Student: A binder has to bury a target's greasy side chains without stranding the polar groups beside them. How does that problem look on this velvet domain-containing protein from Coleophoma?

The target sequence is: MLGLAVQPPVRARPGMALYPPPVATLSSNVDMFDELSRIWVVATLVQHNGDVVADRVTGSLSDSAHPMPRALSTHREQAYFCFPNLVIRCPGTYRLRITMMRMDNASHTASPVRVEEQVETVTITVADVECRQPKMTSAERSYLRALRSDGLNIPSPS

The starting minibinder, 64 residues long, is: DEEEIAIFEYLAEVLIERLENGEFRSRETRRSFRRFLEALAEILRDRNPELSRRAREVLRRHPD

Co-folded model of the target and the binder:
Amino acid sequence: MLGLAVQPPVRARPGMALYPPPVATLSSNVDMFDELSRIWVVATLVQHNGDVVADRVTGSLSDSAHPMPRALSTHREQAYFCFPNLVIRCPGTYRLRITMMRMDNASHTASPVRVEEQVETVTITVADVECRQPKMTSAERSYLRALRSDGLNIPSPS
Amino acid sequence: DEEEIAIFEYLAEVLIERLENGEFRSRETRRSFRRFLEALAEILRDRNPELSRRAREVLRRHPD
């Protein structure tokens, strides 16, 4: 099951990288270790009304499945995905839609790629003026701390 | 079905840009991206031949 361990900020400025970066997770009752190499995620910027506005965001919009580090292995989450350095260029209200894909290269079906699941983040309000936002939850901070300790290079806020 | 094709078109555009300009965490990650883009190019061959051609072009320019 696709989920979000770290939400993007609820408020951001145009041209400034989003912090924290969103972190998605894959949870399963079944050991998926041998399947992780066939799983990818892509982030799509959508307006509040659902319209896709792909040309308003840049950064790391795709990721492969990374095994969950030992520090986080007490959860049923088996893999994580990170979207660092995302920049939204235009003011507005948006969400990120995370789409999980799976390649079935052992099957000879007509479609070797399947869209398995989609989730959407909290709403991001992008405005030219500095706005207050809620602090990250302690769970979100713990995830980022563990990922940095595992060697993932997550940029600090600017 | 049309919604699925539109999703595949967007995903292909993202992977094209990533392969063209992006950094990868490992050679294995890059190879996995290439495999996904190859599959998308084949899916789109009839429904979006121009995008399929662009995908195959970038794959050729950025071999393993």
């Amino acid at each position: 099951m696709l989920g979000l361990a770290v939400q993007p900020p609820v408020r951001a400025r145009p041209g400034m990288a989003l912090y924290p970066p969103p972190v998605a997770t894959l949870s399963s009752n079944v050991d998926m270790f041998d399947e992780l190499s066939r799983i990818w995620v892509v982030a799509t910027l959508v307006q509040h009304n659902g319209d896709v506005v792909a040309d308003r965001v840049t950064g790391s919009l795709s990721d492969s499945a990374h095994p969950m580090p030992r520090a986080l292995s007490t959860h049923r989450e088996q893999a994580y995905f990170c979207f660092p350095n995302l920049v939204i260029r235009c003011p507005g209200t948006y969400r990120l839609r995370i789409t999980m894909m799976r390649m079935d290269n052992a099957s000879h079906t007509a479609s070797p790629v399947r869209v398995e699941e989609q989730v959407e983040t909290v709403t991001i309000t992008v405005a030219d003026v500095e706005c207050r936002q809620p602090k990250m939850t302690s769970a979100e901070r713990s995830y980022l701390r563990a990922l940095r300790s595992d060697g993932l290079n997550i940029p600090s806020p600017s | 079905d049309e919604e699925e094709i539109a999703i595949f078109e967007y995903l292909a555009e993202v992977l094209i840009e990533r392969l063209e300009n992006g950094e990868f965490r490992s050679r294995e990650t890059r190879r996995s991206f290439r495999r996904f883009l190859e599959a998308l190019a084949e899916i789109l061959r009839d429904r979006n031949p121009e995008l399929s051609r662009r995908a195959r072009e970038v794959l050729r320019r950025h071999p393993d």

Tutor: The site is built largely from strands, where aromatic and aliphatic side chains lie among hydroxyls, charges and backbone groups. Covering the former is usually favorable, while the latter need partners to replace the water they lose. All the structures and effects here come from computation, and none from experiment.

Student: What does the binder change p.Phe36Tyr do in helix 2?

Tutor: Predicted affinity stays about the same, so the starting design remains the running best. Phe36 lies against target Arg38, Trp40, Arg102, Met103 and Val113. The mutant cannot be placed reliably, which leaves the role of the added hydroxyl unknown.

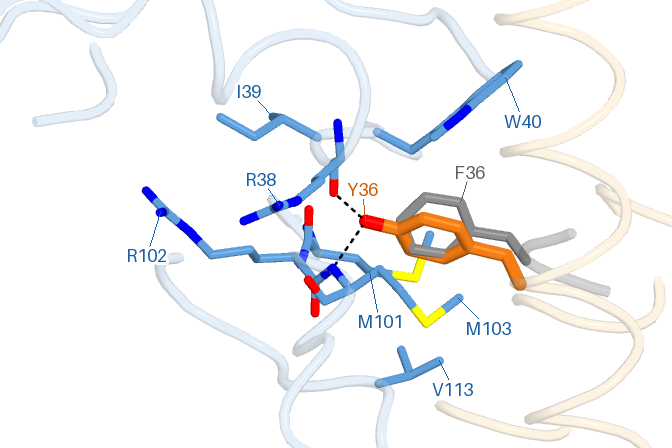
Binder p.Phe36Tyr near target Arg38, Trp40 and Met103, with the old side chain gray, the new one orange and target residues blue. In every panel, a dashed line is a polar contact in that particular model; the text counts only contacts that most of the models share.

Student: And p.Arg35Trp, next door?

Tutor: This mutant is predicted to bind about as well, and it is not kept. Arginine touches target Met103, while tryptophan also reaches Arg38 and Asn105. Binder Phe36, meanwhile, loses target Arg102. A wider footprint is not automatically a gain.

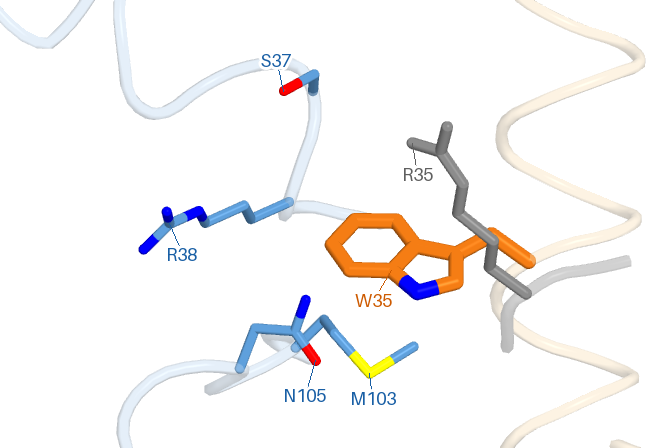
Binder p.Arg35Trp beside target Arg38, Met103 and Asn105.

Student: What about p.Thr29Gln, earlier in helix 2?

Tutor: Predicted affinity rises sharply, and this becomes the running best. Threonine rests against target Trp40, whereas glutamine hydrogen-bonds to Asp63 and Ser64. Binder Phe33 gains contact with that same pair. The longer side chain probably brings its amide within reach of polar partners that threonine misses.

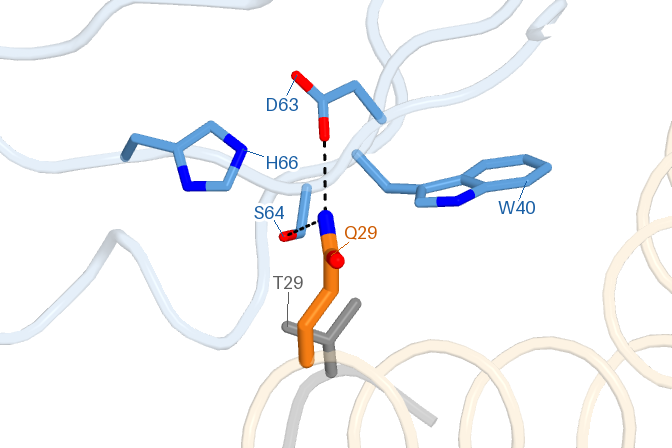
Binder p.Thr29Gln with target Trp40, Asp63, Ser64 and His66.

Student: With Gln29 in place, how does p.Phe36Trp fare?

Tutor: It is predicted to impair binding, so Phe36 stays. Both rings touch target Trp40, Met103 and Val113, but tryptophan trades Arg38 for Met101 and Arg102. The bulkier ring may fit less comfortably, though the contacts alone do not explain the loss.

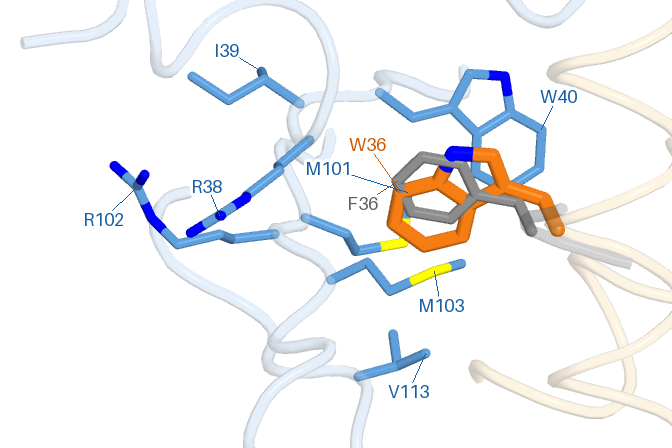
Binder p.Phe36Trp among target Arg38, Trp40, Met101 and Met103.

Student: Suppose p.Leu15Gly in helix 1 comes with p.Phe33Asn in helix 2?

Tutor: Predicted affinity falls steeply, and neither change is kept. Leu15 and Phe33 both press against target Trp40, which their replacements only graze. Position 33 also loses target Ser62, Asp63 and Ser64. Uncovering the tryptophan is a likely cost, and glycine can weaken a helix, but the two changes cannot be judged separately.

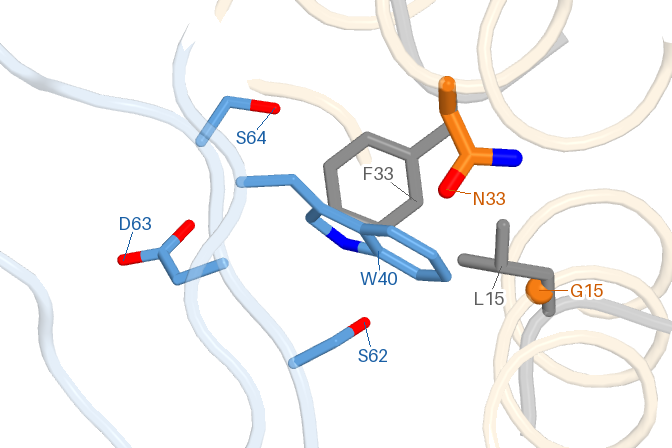
Binder p.Leu15Gly and p.Phe33Asn around target Trp40, Ser62, Asp63 and Ser64.

Student: What happens with p.Arg25Thr, in the loop between those helices, plus p.Phe33Tyr?

Tutor: The pair is expected to reduce affinity and is dropped. In the running best, Arg25 touches target His66, hydrogen-bonds to Tyr80 and forms a salt bridge with Asp150. Threonine merely brushes His66. Tyr33 keeps the old ring's contacts and adds hydrogen bonds to the backbone of target Asp63 and Ser64. Despite those bonds, either change could be responsible.

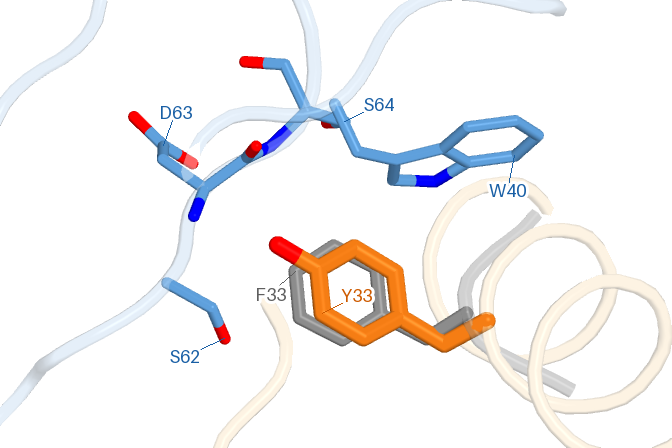
Binder p.Phe33Tyr with target Trp40, Ser62, Asp63 and Ser64.

Student: And p.Arg25Met alone?

Tutor: Predicted affinity holds steady, and Arg25 stays. Methionine leaves arginine's partners for target Trp40. Binder Arg18 also reaches Trp40, and binder Glu23 hydrogen-bonds to target Ser60, while Phe33 loses target Ser62 through Ser64. These gains may offset the losses, so the salt bridge appears replaceable.

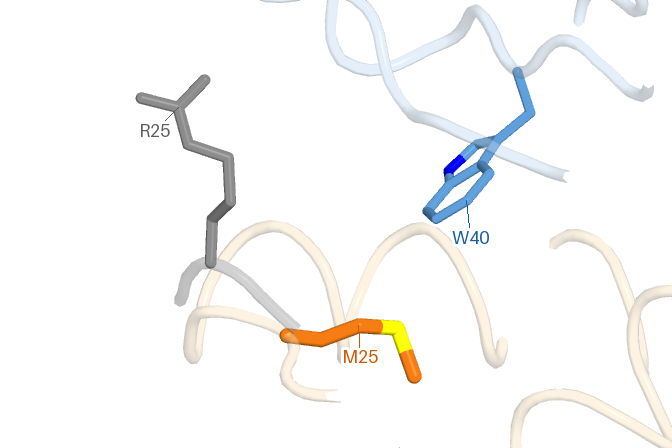
Binder p.Arg25Met near target Trp40, with the old binder overlaid on the new pose.

Student: What does p.Tyr10His do in helix 1?

Tutor: The mutant is predicted to bind worse, so tyrosine is retained. Tyr10 covers target Val42, Thr44 and Ala54 and hydrogen-bonds to the backbone of Ala43. Histidine touches and hydrogen-bonds to Thr44 alone. Its smaller, more polar ring probably covers this patch less well.

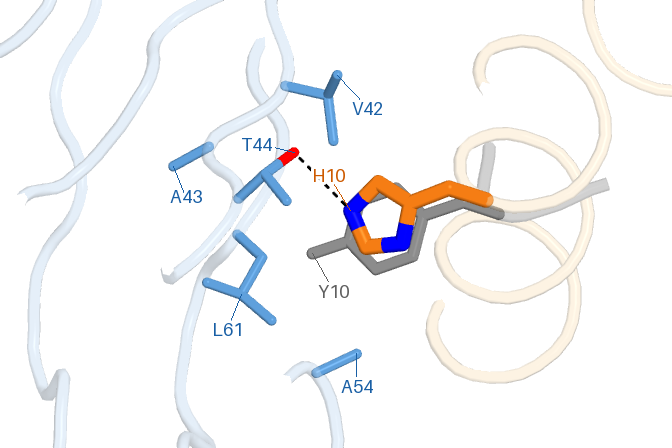
Binder p.Tyr10His beside target Val42, Ala43, Thr44 and Ala54.

Student: How about p.Phe8Glu in helix 1 together with p.Arg25Gly?

Tutor: Predicted affinity decreases greatly, and both are discarded. Phe8 sits against target Val113, whereas glutamate only skims Ser111. Gly25 has no lasting target contact to replace arginine's. Lost nonpolar cover, lost polar bonds and a looser loop could all contribute.

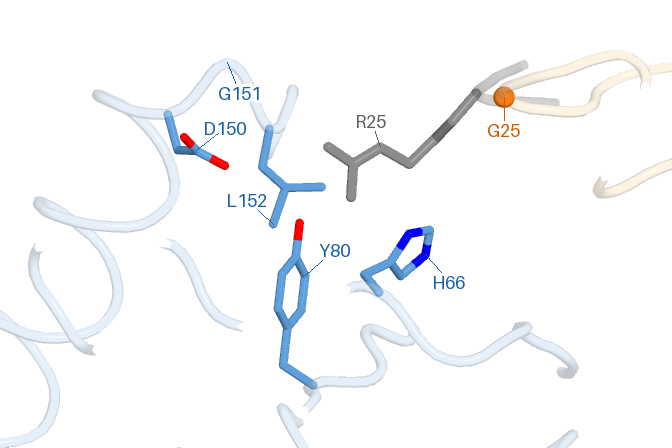
Binder p.Arg25Gly with target His66, Tyr80 and Asp150.

Student: What comes of p.Phe33Ile?

Tutor: It is predicted to improve binding and joins Gln29 in the running best. Isoleucine keeps target Trp40 but gives up Ser62, Asp63 and Ser64. Elsewhere, binder Ile7 gains target Thr99 and Met101, and binder Arg18 gains Trp40, although binder Tyr10 and Val14 lose some contacts. A compact hydrophobic group may let the helices settle better while still covering the tryptophan, which asparagine scarcely does.

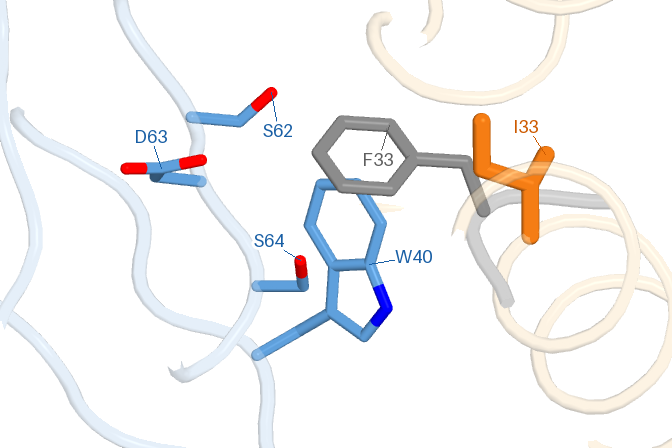
Binder p.Phe33Ile with target Trp40, Ser62, Asp63 and Ser64.

Student: And p.Ile7Leu in helix 1?

Tutor: There is little change in predicted affinity, so Ile7 remains. Leucine keeps target Thr99 and Val115 but loses Met101. Either isomer seems adequate on this mostly nonpolar patch.

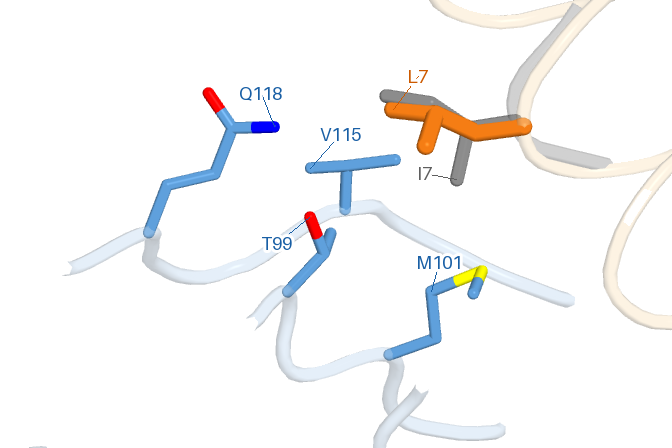
Binder p.Ile7Leu near target Thr99, Met101 and Val115.

Student: What if p.Tyr10His is paired with p.Arg18Ile, also in helix 1?

Tutor: This mutant is predicted to bind far worse and is set aside. His10 keeps target Val42 and the backbone bond to Ala43, and adds Thr44. Arg18 lies against target Trp40 and hydrogen-bonds to the side chain and backbone of Ser62, while isoleucine has just a glancing contact with Ser62. That loss plausibly matters, but histidine alone is unfavorable in an earlier design, so the blame cannot go to Ile18 outright.

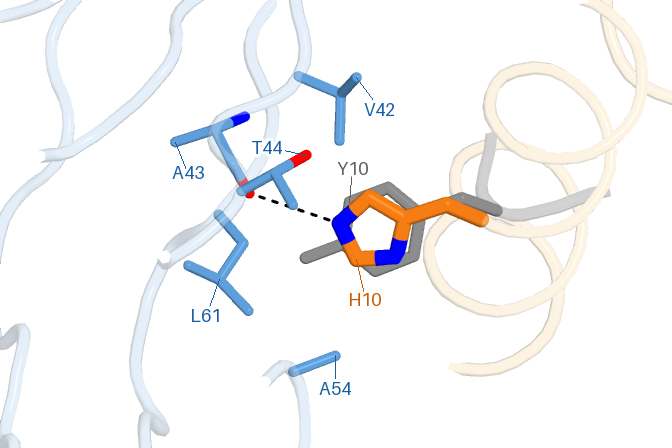
Binder p.Tyr10His, from the paired mutant, near target Val42, Ala43 and Thr44.

Student: What is the effect of p.Asn48Asp, in a binder loop?

Tutor: Predicted affinity is essentially unchanged, as is the running best. Neither residue makes a persistent target contact, which probably explains why the added charge matters so little.

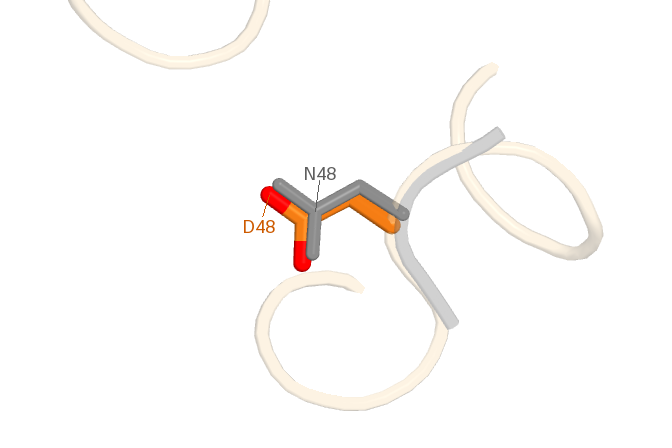
Binder p.Asn48Asp, with no target residue close enough to draw.

Student: And p.Leu15Trp?

Tutor: It is expected to reduce affinity severely, so leucine stays. The new ring still meets target Trp40 and adds a hydrogen bond to Ser62. However, binder Arg18 loses Trp40, Ile7 loses target Met101, and Ser32 loses its bond to the backbone of target Ser37. The extra bulk seems to displace other parts of the binder.

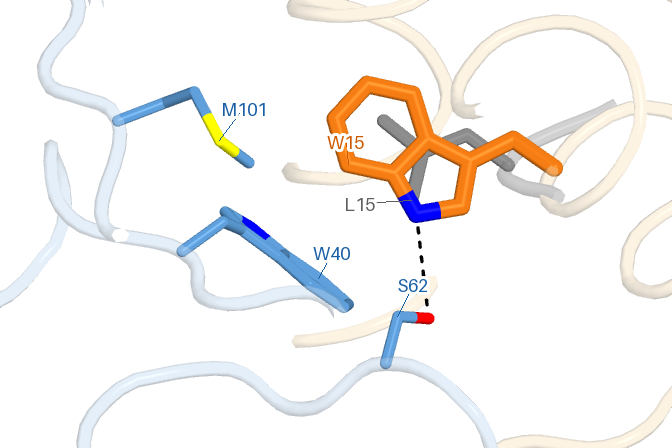
Binder p.Leu15Trp with target Trp40, Ser62 and Met101.

Student: How do p.Leu11Phe and p.Arg18Met fare together in helix 1?

Tutor: Predicted affinity increases, and both enter the running best. Phe11 touches target Trp40, Val42 and Met101, as leucine does, perhaps filling the space more fully. Met18 keeps Trp40 but gives up the Ser62 hydrogen bonds, so those are dispensable in this combination. Binder Tyr10 also gains contact with target Ala43, Thr44 and Ala54. Neither change can take sole credit.

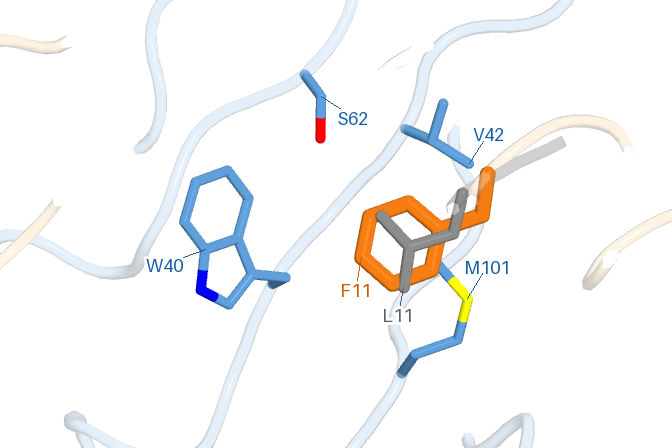
Binder p.Leu11Phe among target Trp40, Val42 and Met101.

Student: What about p.Phe11Trp with p.Gln29Glu?

Tutor: The mutant is predicted to bind much the same and is not adopted. Trp11 keeps phenylalanine's partners and adds a hydrogen bond to target Ser62. Glu29 retains target Trp40 and the bond to Ser64, but puts a negative charge near Asp63, where glutamine makes a hydrogen bond. A gain and a repulsion may cancel, or both may be minor.

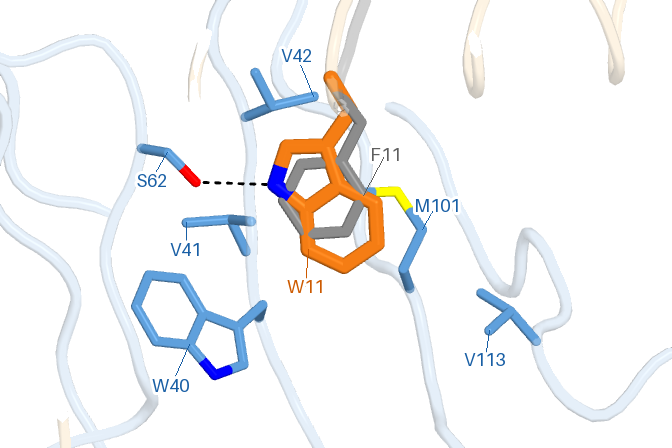
Binder p.Phe11Trp with target Trp40, Val42, Ser62 and Met101.

Student: And p.Val58Ala in helix 3?

Tutor: Predicted affinity hardly moves, and valine stays. Neither side chain steadily engages the target, so there is apparently no interface contact to lose.

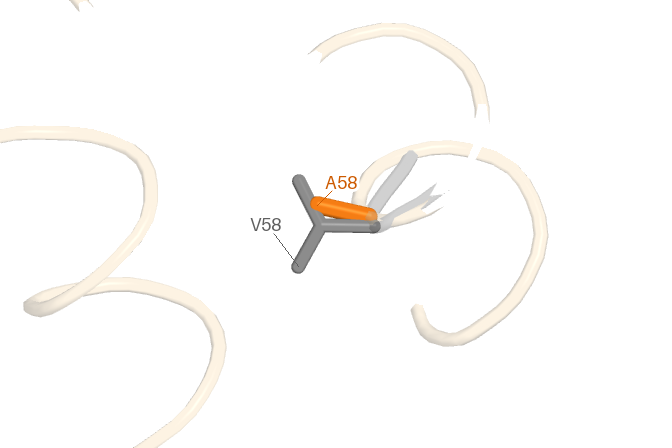
Binder p.Val58Ala, with no target residue near enough to show.

Student: Which design is best overall?

Tutor: The one carrying p.Leu11Phe, p.Arg18Met, p.Thr29Gln and p.Phe33Ile. It is predicted to bind far better than the start, and its interface is modelled with confidence.

Its sequence is: DEEEIAIFEYFAEVLIEMLENGEFRSREQRRSIRRFLEALAEILRDRNPELSRRAREVLRRHPD

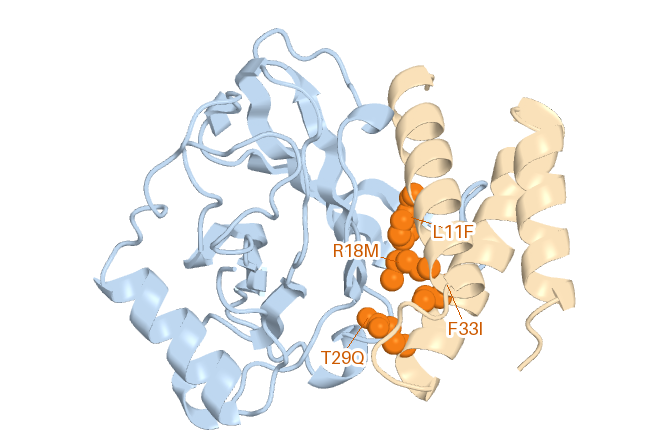
The whole final complex, with the target pale blue, the binder pale orange and side chains that differ from the start as orange spheres.

Student: So what does this target want from a binder?

Tutor: The predictions favor a well-fitted, mostly hydrophobic collar around target Trp40, supplied by binder Phe11, Leu15, Met18, Ile33 and Phe36, with Ser32 adding a hydrogen bond. Beside it, they favor a long, neutral amide at binder position 29 to reach target Asp63 and Ser64, the clearest gain from a single change. Tyrosine suits position 10, where it covers target Val42 and bonds to the Ala43 backbone. Nonpolar residues at binder positions 7, 8 and 43 extend the cover over target Val113 and Val115.

They argue against tryptophan at binder positions 15 and 36, histidine at 10, and stripping the hydrophobic groups from 15 and 33 together. Position 25 accepts arginine or methionine, while shorter residues there appear only in unfavorable pairs, including the one with glutamate at 8. An added hydrogen bond or a larger ring does not by itself raise predicted affinity, so each needs weighing against what the neighboring residues lose.